# Substitutions in a minibinder against MepB

The target is the bacterial protein MepB: MNSLPIFEKAVGTITLLSEEKQNAEYEGFLCQVNESQQLIRSRLAKKTPKKEGYFVAFWEKNQQNQNEAFDATEAPEMLAIVIADQEKQGLFLLPKECLIQQKILKTHQQKGKMAARFYPSWCQNLNQTAKKTQKWQLTYFTDLSKY

The starting design is a 94-residue helical minibinder: MTEIEASLEELLFLARAAAASNSEERRRYEQEAYAAQGLLRALRAQPGGQQQQEQLAQDPDWQALMRAIADADADDEESLERVGRAFERVQRRQ

The two are predicted to dock like this:
């Protein structure tokens, strides 16, 4: 997995609990951080041809084999979004409370989101909506870029 | 890669992402992705295609489509509707 070295640089050594075979291009996995014992679900975000920011899908199949957003009651403590764009690297580490507040996780009162775009500190020329999104996301961002 | 080609590749990506994320509108977005892929193939197959694409980049309908794509996100249904309308205008001229 291309994301794993960046992930461990950010959070320390981990025990891999499972790999998600669906959406393999987003390198989905569940792990436990060895030192803290935190449970973290991870996704690798992808650069797209024309837009700033990095896109990630975070959906799973329900019992009817349909895509749905992650459920808050079953979600681990953290969702990690790894950025691997050559020298530009980093990790967003989002606690469950943030994911509920930002309407990402499905609850009884909200549908959740099955995808989003993430904006590291180096993204420029963003429209106003993306700037607002970047602002809250950067609270959770660690820049691991190399020079 | 030309501006037209890059924009169509972004549209193809957006439509596929929207189809995966919206079961009620899945077929509409799949049809949009199919159309975008077909147009991309047709433009790449044309002899002298780079000059033709430079002319298309000056067309107001194409410029509107490229701006709509640049402003869209897969989780923003209103922005995806604007892309769809702009793409329909481009398709009708083909």
């Amino acid at each position: 997995m291309n994301s794993l070295p960046i992930f461990e640089k950010a959070v320390g050594t981990i025990t891999l609990l499972s790999e998600e075979k669906q959406n393999a291009e987003y390198e989905g996995f569940l792990c436990q951080v060895n030192e803290s014992q935190q449970l973290i679900r991870s996704r690798l975000a992808k650069k797209t041809p024309k837009k700033e920011g990095y896109f990630v899908a975070f959906w799973e199949k329900n019992q009817q084999n349909q895509n749905e957003a992650f459920d808050a009651t079953e979600a681990p403590e953290m969702l990690a979004i790894v950025i691997a764009d050559q020298e530009k690297q980093g990790l967003f580490l989002l606690p469950k409370e943030c994911l509920i507040q930002q309407k990402i996780l499905k609850t009884h009162q909200q549908k959740g989101k099955m995808a989003a775009r993430f904006y590291p500190s180096w993204c420029q020329n963003l429209n106003q909506t993306a700037k607002k999104t970047q602002k809250w996301q950067l609270t959770y961002f660690t820049d691991l870029s190399k020079y | 890669m030309t501006e037209i080609e890059a924009s169509l590749e972004e549209l193809l990506f957006l439509a596929r992402a929207a189809a995966a994320s919206n079961s009620e509108e899945r077929r509409r977005y799949e049809q949009e992705a199919y159309a975008a892929q077909g147009l991309l193939r047709a433009l790449r197959a044309q002899p002298g295609g780079q000059q033709q694409q430079e002319q298309l980049a000056q067309d107001p309908d194409w410029q509107a489509l490229m701006r709509a794509i640049a402003d869209a996100d897969a989780d923003d249904e209103e922005s995806l509707e604007r892309v769809g309308r702009a793409f329909e205008r481009v398709q009708r001229r083909q």

The site on MepB combines strands and loops. The strands present F55, A57, W59 and A115, a largely nonpolar surface, along with N67 and R117. The loops contribute T48, P49, K50, K51, K113, M114 and N127, and a helix adds Y26. All structures and outcomes here are computed rather than measured, by predicting each complex and evaluating its interface.

## Helices 1 and 4 of the binder

Each trial is compared with the parent, the best design up to that point. The first, F13N in helix 1, ranks worse than the start. Neither design can be placed reliably on MepB, so contacts cannot explain the cost of trading an aromatic ring for a small amide. The start remains the parent.

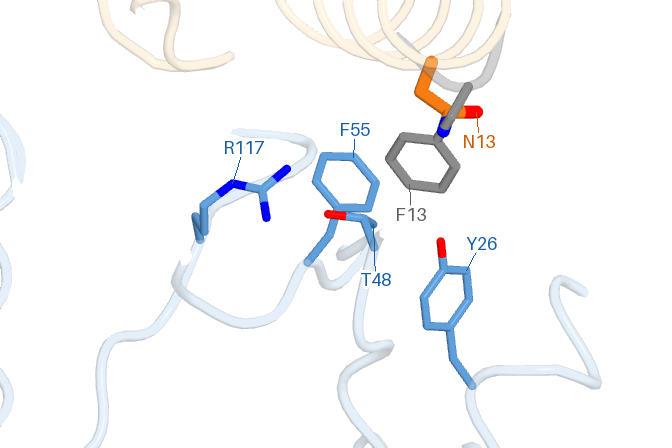
F13N, with the old side chain in gray, the new one in orange, and target residues Y26, T48, F55 and R117 in blue. Dashes in these pictures mark polar contacts in a single prediction; the text goes by what most predictions agree on, which may be fewer bonds.

A17F, one turn further along helix 1, gives a large predicted gain. The binder now has a well-defined position, with the new ring against MepB's F55, W59, M114 and A115. Phenylalanine probably covers this nonpolar patch in a way that a methyl group cannot. F17 is carried forward.

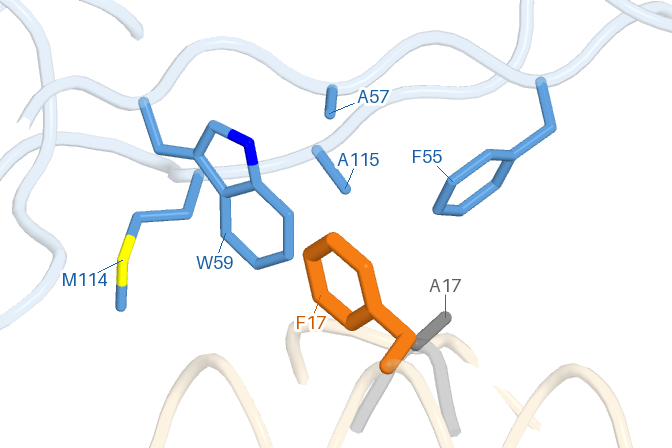
A17F beside target residues F55, A57, W59, M114 and A115.

A70D, in helix 4, ranks better and joins the parent. The alanine only grazes MepB's K51 and N127, whereas the aspartate hydrogen bonds to K51 through its own backbone. The backbone of binder I69 also gains a bond to that lysine, and binder E10 reaches the lysine's main chain. An acid may suit these basic surroundings, but the new bonds suggest better seating of the target loop more than direct charge pairing.

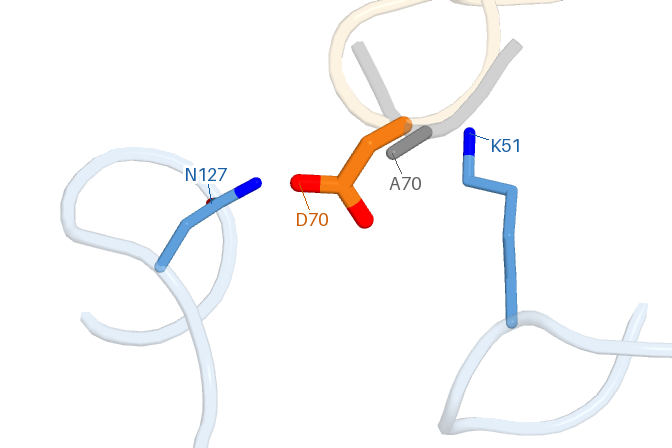
A70D with target residues K51 and N127.

Together, E10I, Q58G and D70E rank far worse, and the predicted binding mode becomes uncertain. In the parent, E10 of helix 1 hydrogen bonds to MepB's T48 and to the backbone of K50 and K51, lies against both lysines, and forms a salt bridge with R117. Isoleucine cannot supply those polar interactions. However, the trial also lengthens the acid at binder position 70 and puts a flexible glycine into helix 3, where Q58 has no persistent target contact, so the blame cannot be assigned.

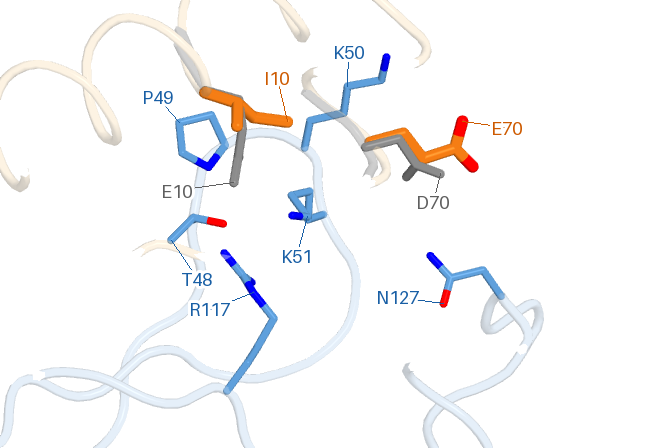
E10I and D70E laid onto the parent's pose, near target residues T48 to K51, R117 and N127.

## Helix 1 along the target's strands and 48–51 loop

F17A, a return to alanine, underperforms in silico. The parent's ring spans MepB's F55, A57, W59, M114 and A115, while alanine reaches only F55. Binder S21 also loses its packing against target W59 and M114, suggesting that the ring helps seat the next turn of helix. F17 stays.

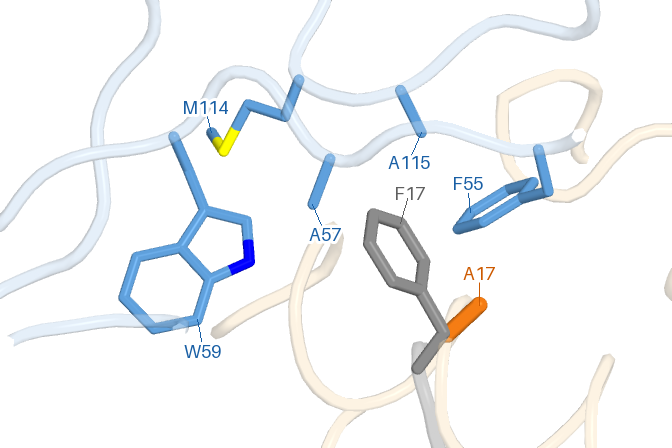
F17A facing target residues F55, A57, W59, M114 and A115.

E10S brings a large predicted loss. The glutamate's network gives way to a glancing contact with MepB's P49. Elsewhere, binder I69 loses its backbone bond to target K51, and binder D75 comes off target K113. Serine can hydrogen bond, but it is uncharged and presumably too short to reach the same partners.

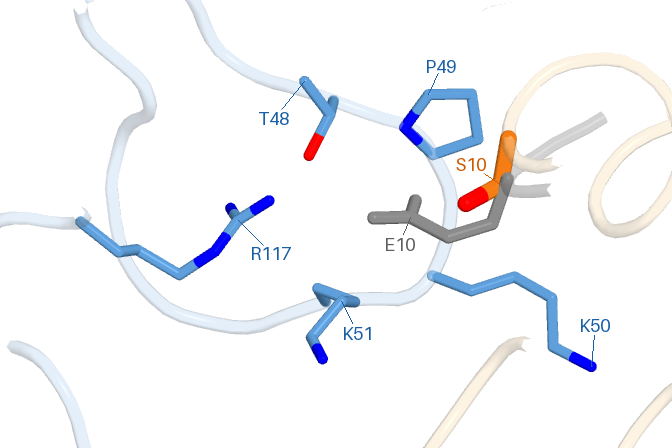
E10S with target residues T48, P49, K50, K51 and R117.

With E10V, the design ranks far worse, and no dependable docking emerges. Valine offers nothing to replace the glutamate's bonds to the target loop or its pairing with MepB's R117, which is a likely cause.

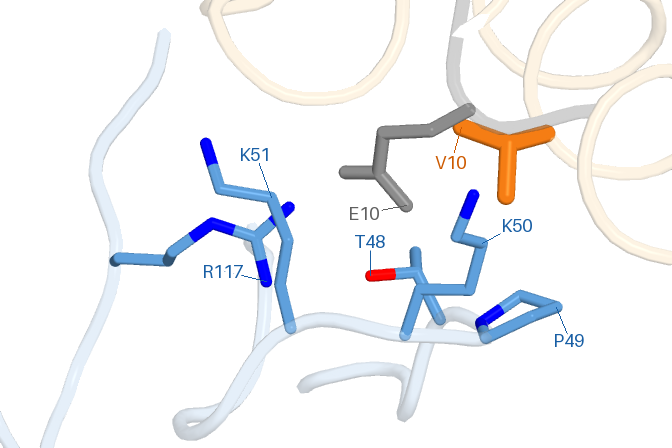
E10V beside the target's T48 to K51 loop and R117.

S7Y, a turn earlier in helix 1, leaves the ranking about level. Serine's hydrogen bond to MepB's K50 is exchanged for tyrosine packing against the same lysine, and binder F17 loses touch with target M114. The changes may simply offset one another, and the parent keeps S7.

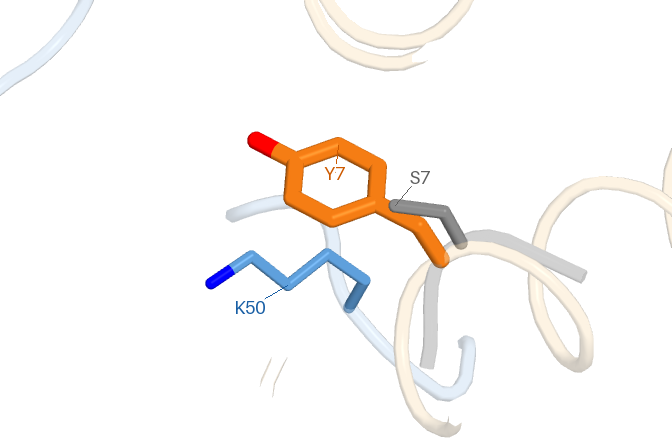
S7Y next to target residue K50.

E10N underperforms by a wide margin in silico. Asparagine rests against MepB's P49 and bonds to its backbone, but reproduces none of the glutamate's contacts with T48, K50, K51 or R117. Binder E9 loses its packing on target P49, and binder I69 its bond to target K51. Polarity alone appears insufficient here, with reach and negative charge the plausible missing ingredients.

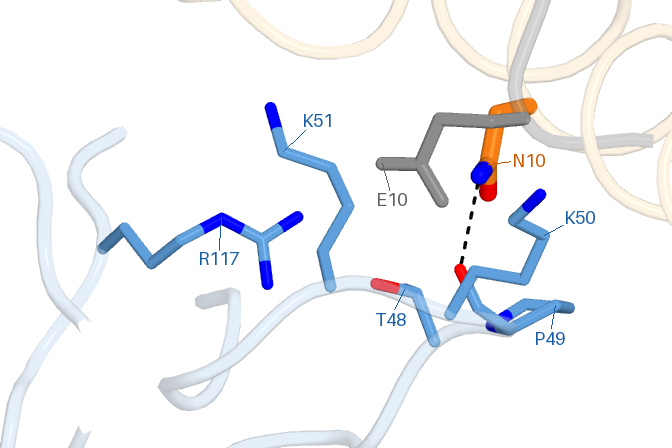
E10N among target residues T48, P49, K50, K51 and R117.

I4L, near the start of helix 1, is essentially neutral. Neither isomer makes lasting contact with MepB, which fits the indifference to side-chain branching. The parent is unchanged.

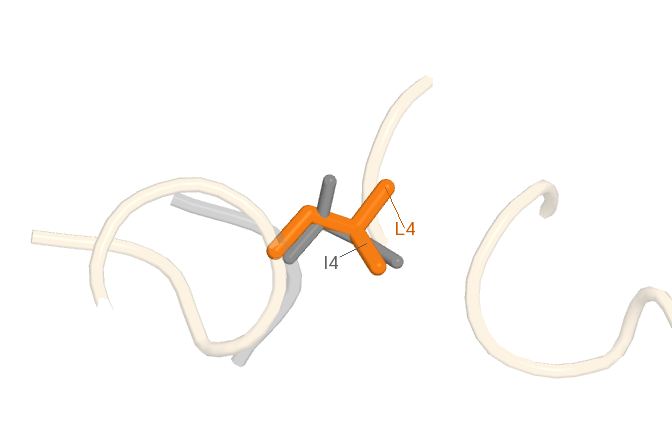
I4L, with no target residue close enough to be drawn.

The combination of A6I, F17V and A74R produces a large predicted loss and leaves the binder's placement unresolved. In the parent, A6 lies against MepB's K50, F17 covers the nonpolar patch, and A74, in a binder loop, meets target F55. Valine may cover too little of the patch, or the larger replacements for the alanines may crowd the interface. The trial cannot separate these possibilities.

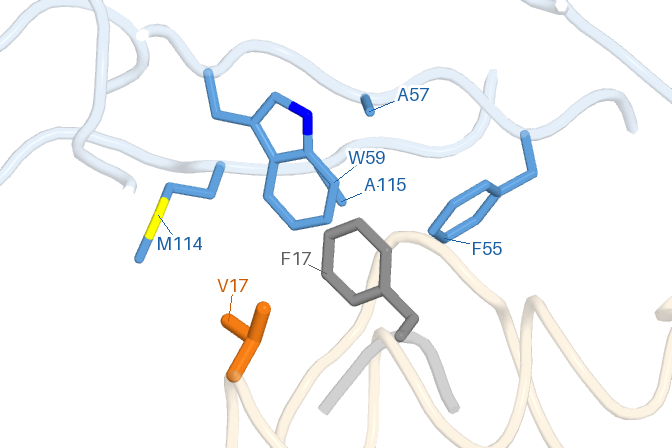
F17V laid onto the parent's pose, with target residues F55, A57, W59, M114 and A115.

E9V, F17Y and D75R, made together, rank far worse, with no trustworthy model of the complex. The parent's E9 leans on MepB's P49, while its loop residue D75 contacts target K113 and hydrogen bonds to the backbone of M114. Arginine could be repelled by that lysine, and tyrosine could put a hydroxyl into nonpolar surroundings, but none of the three substitutions is tested alone.

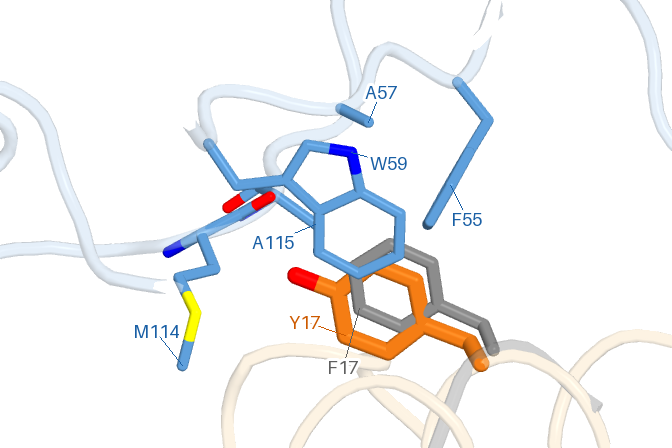
F17Y superimposed on the parent's pose, facing target residues F55, A57, W59, M114 and A115.

F13L ranks worse than the parent. Leucine still contacts MepB's T48 and F55, as phenylalanine does, and binder D75 even gains a salt bridge to target K113. The contacts therefore do not explain the loss, although a flat ring may fill this space better.

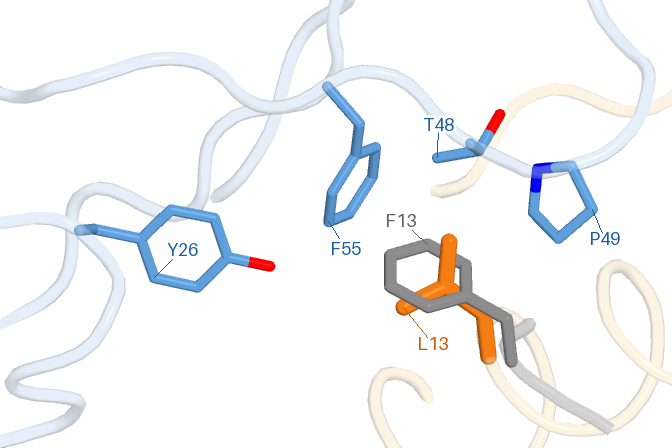
F13L with target residues Y26, T48, P49 and F55.

The charge reversal E10R is a large predicted loss, and the binder no longer docks convincingly. In the parent's arrangement, arginine would bring positive charge beside MepB's K50, K51 and R117 while removing the carboxylate that accepts the loop's hydrogen bonds. Like serine, valine and asparagine, it points to a need for what glutamate supplies, and E10 is retained.

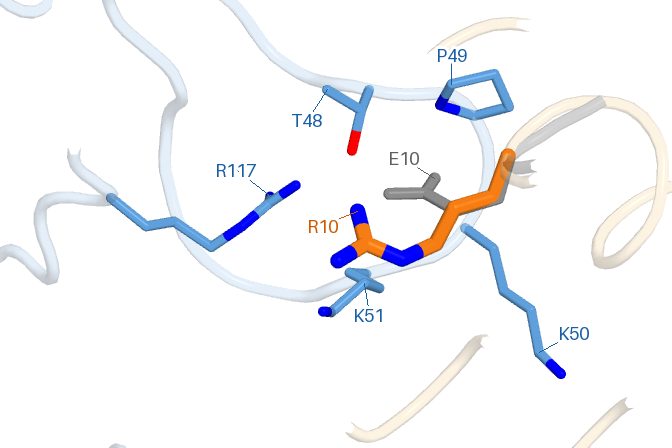
E10R laid onto the parent's pose, beside target residues T48 to K51 and R117.

## Helix 1 and its adjoining loop

L14M, S21I and S23P jointly outperform the parent in silico, and all three are carried forward. Binder position 14 has no consistent target contact before or after. I21 keeps the serine's partners, MepB's W59 and M114, but offers them a larger nonpolar surface. In the binder loop, P23 gives up a faint contact with target Q66.

The rest of the interface adjusts. Binder D70 gains a hydrogen bond to target N127, and binder D75 shifts its packing from target K113 to A115, while binder F17 and A20 lose contact with target M114 and W59, respectively. Better hydrophobic packing at position 21 is an attractive explanation, but the gain belongs to the set.

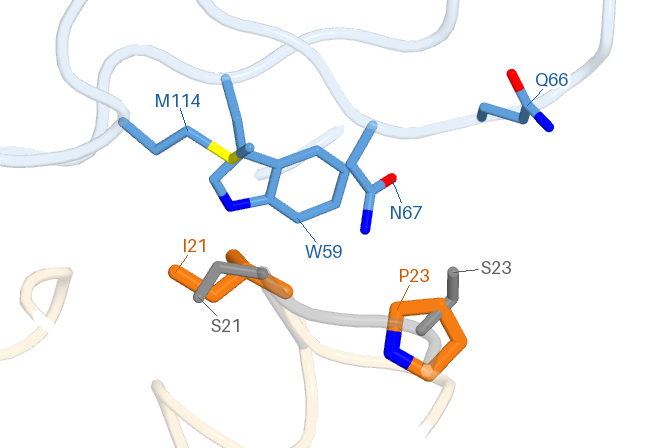
S21I and S23P with target residues W59, Q66, N67 and M114.

Against this parent, E10I, F13A and A74D rank far worse, and the complex cannot be modelled with confidence. The variant removes the glutamate's carboxylate, deletes the ring that meets MepB's T48, P49 and F55, and puts a charge where binder A74 touches target F55. Any or all of these could contribute.

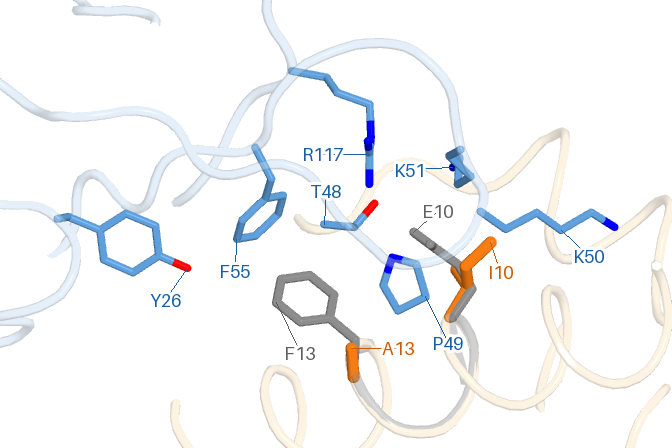
E10I and F13A laid onto the parent's pose, with target residues Y26, T48 to K51, F55 and R117.

F13I results in a large predicted loss. Isoleucine keeps contact with MepB's T48 and P49 but no longer reaches F55. Binder A6 shifts from target K50 to P49, binder S7 trades its hydrogen bond to K50 for packing, and binder D70 loses its bond to target N127. The phenylalanine seems to bridge the target's loop and strand in a way that smaller side chains match poorly, and it stays.

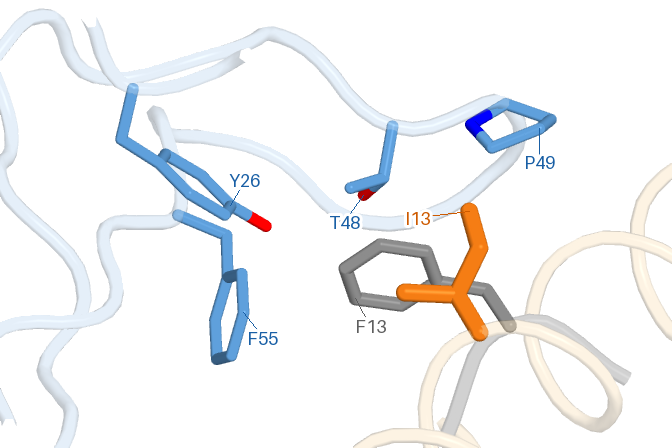
F13I beside target residues Y26, T48, P49 and F55.

## The whole interface

The best design of the series carries L14M, A17F, S21I, S23P and A70D. It ranks far better than the start, and its interface is predicted with confidence.

Its sequence is: MTEIEASLEELLFMARFAAAINPEERRRYEQEAYAAQGLLRALRAQPGGQQQQEQLAQDPDWQALMRAIDDADADDEESLERVGRAFERVQRRQ

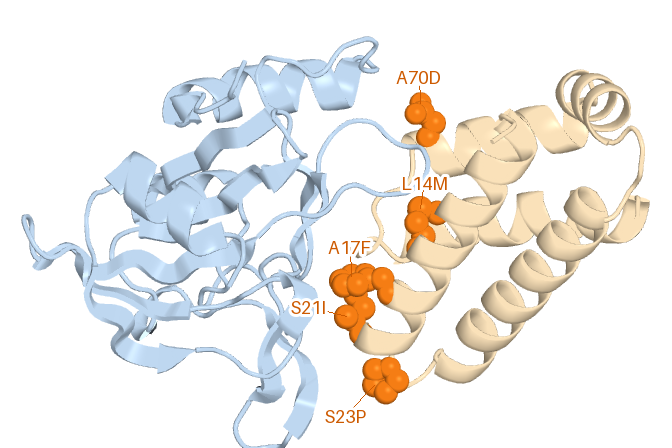
The final complex, with MepB in pale blue, the binder in pale orange, and side chains that differ from the start as orange spheres.

The predictions favor a helix that presents glutamate at position 10 and phenylalanine at 13 and 17 along one face. E10 ties into MepB's T48 to K51 loop and pairs with R117, F13 spans target T48, P49 and F55, and F17 covers target F55, A57, W59 and A115. Isoleucine at 21 extends the nonpolar face over target W59 and M114, though its support comes only from a combined trial.

Alongside that helix, the models favor aspartate at 70, in a segment where the backbones of binder I69, D70 and A72 hold target K51. Binder A74 rests on target F55 and binder D75 bonds to the backbone of target M114, but neither is varied alone. Positions 4 and 7 tolerate the substitutions tried. What the predictions argue against is a shorter, nonpolar or positive side chain at 10, and replacing either ring at 13 or 17 with something smaller.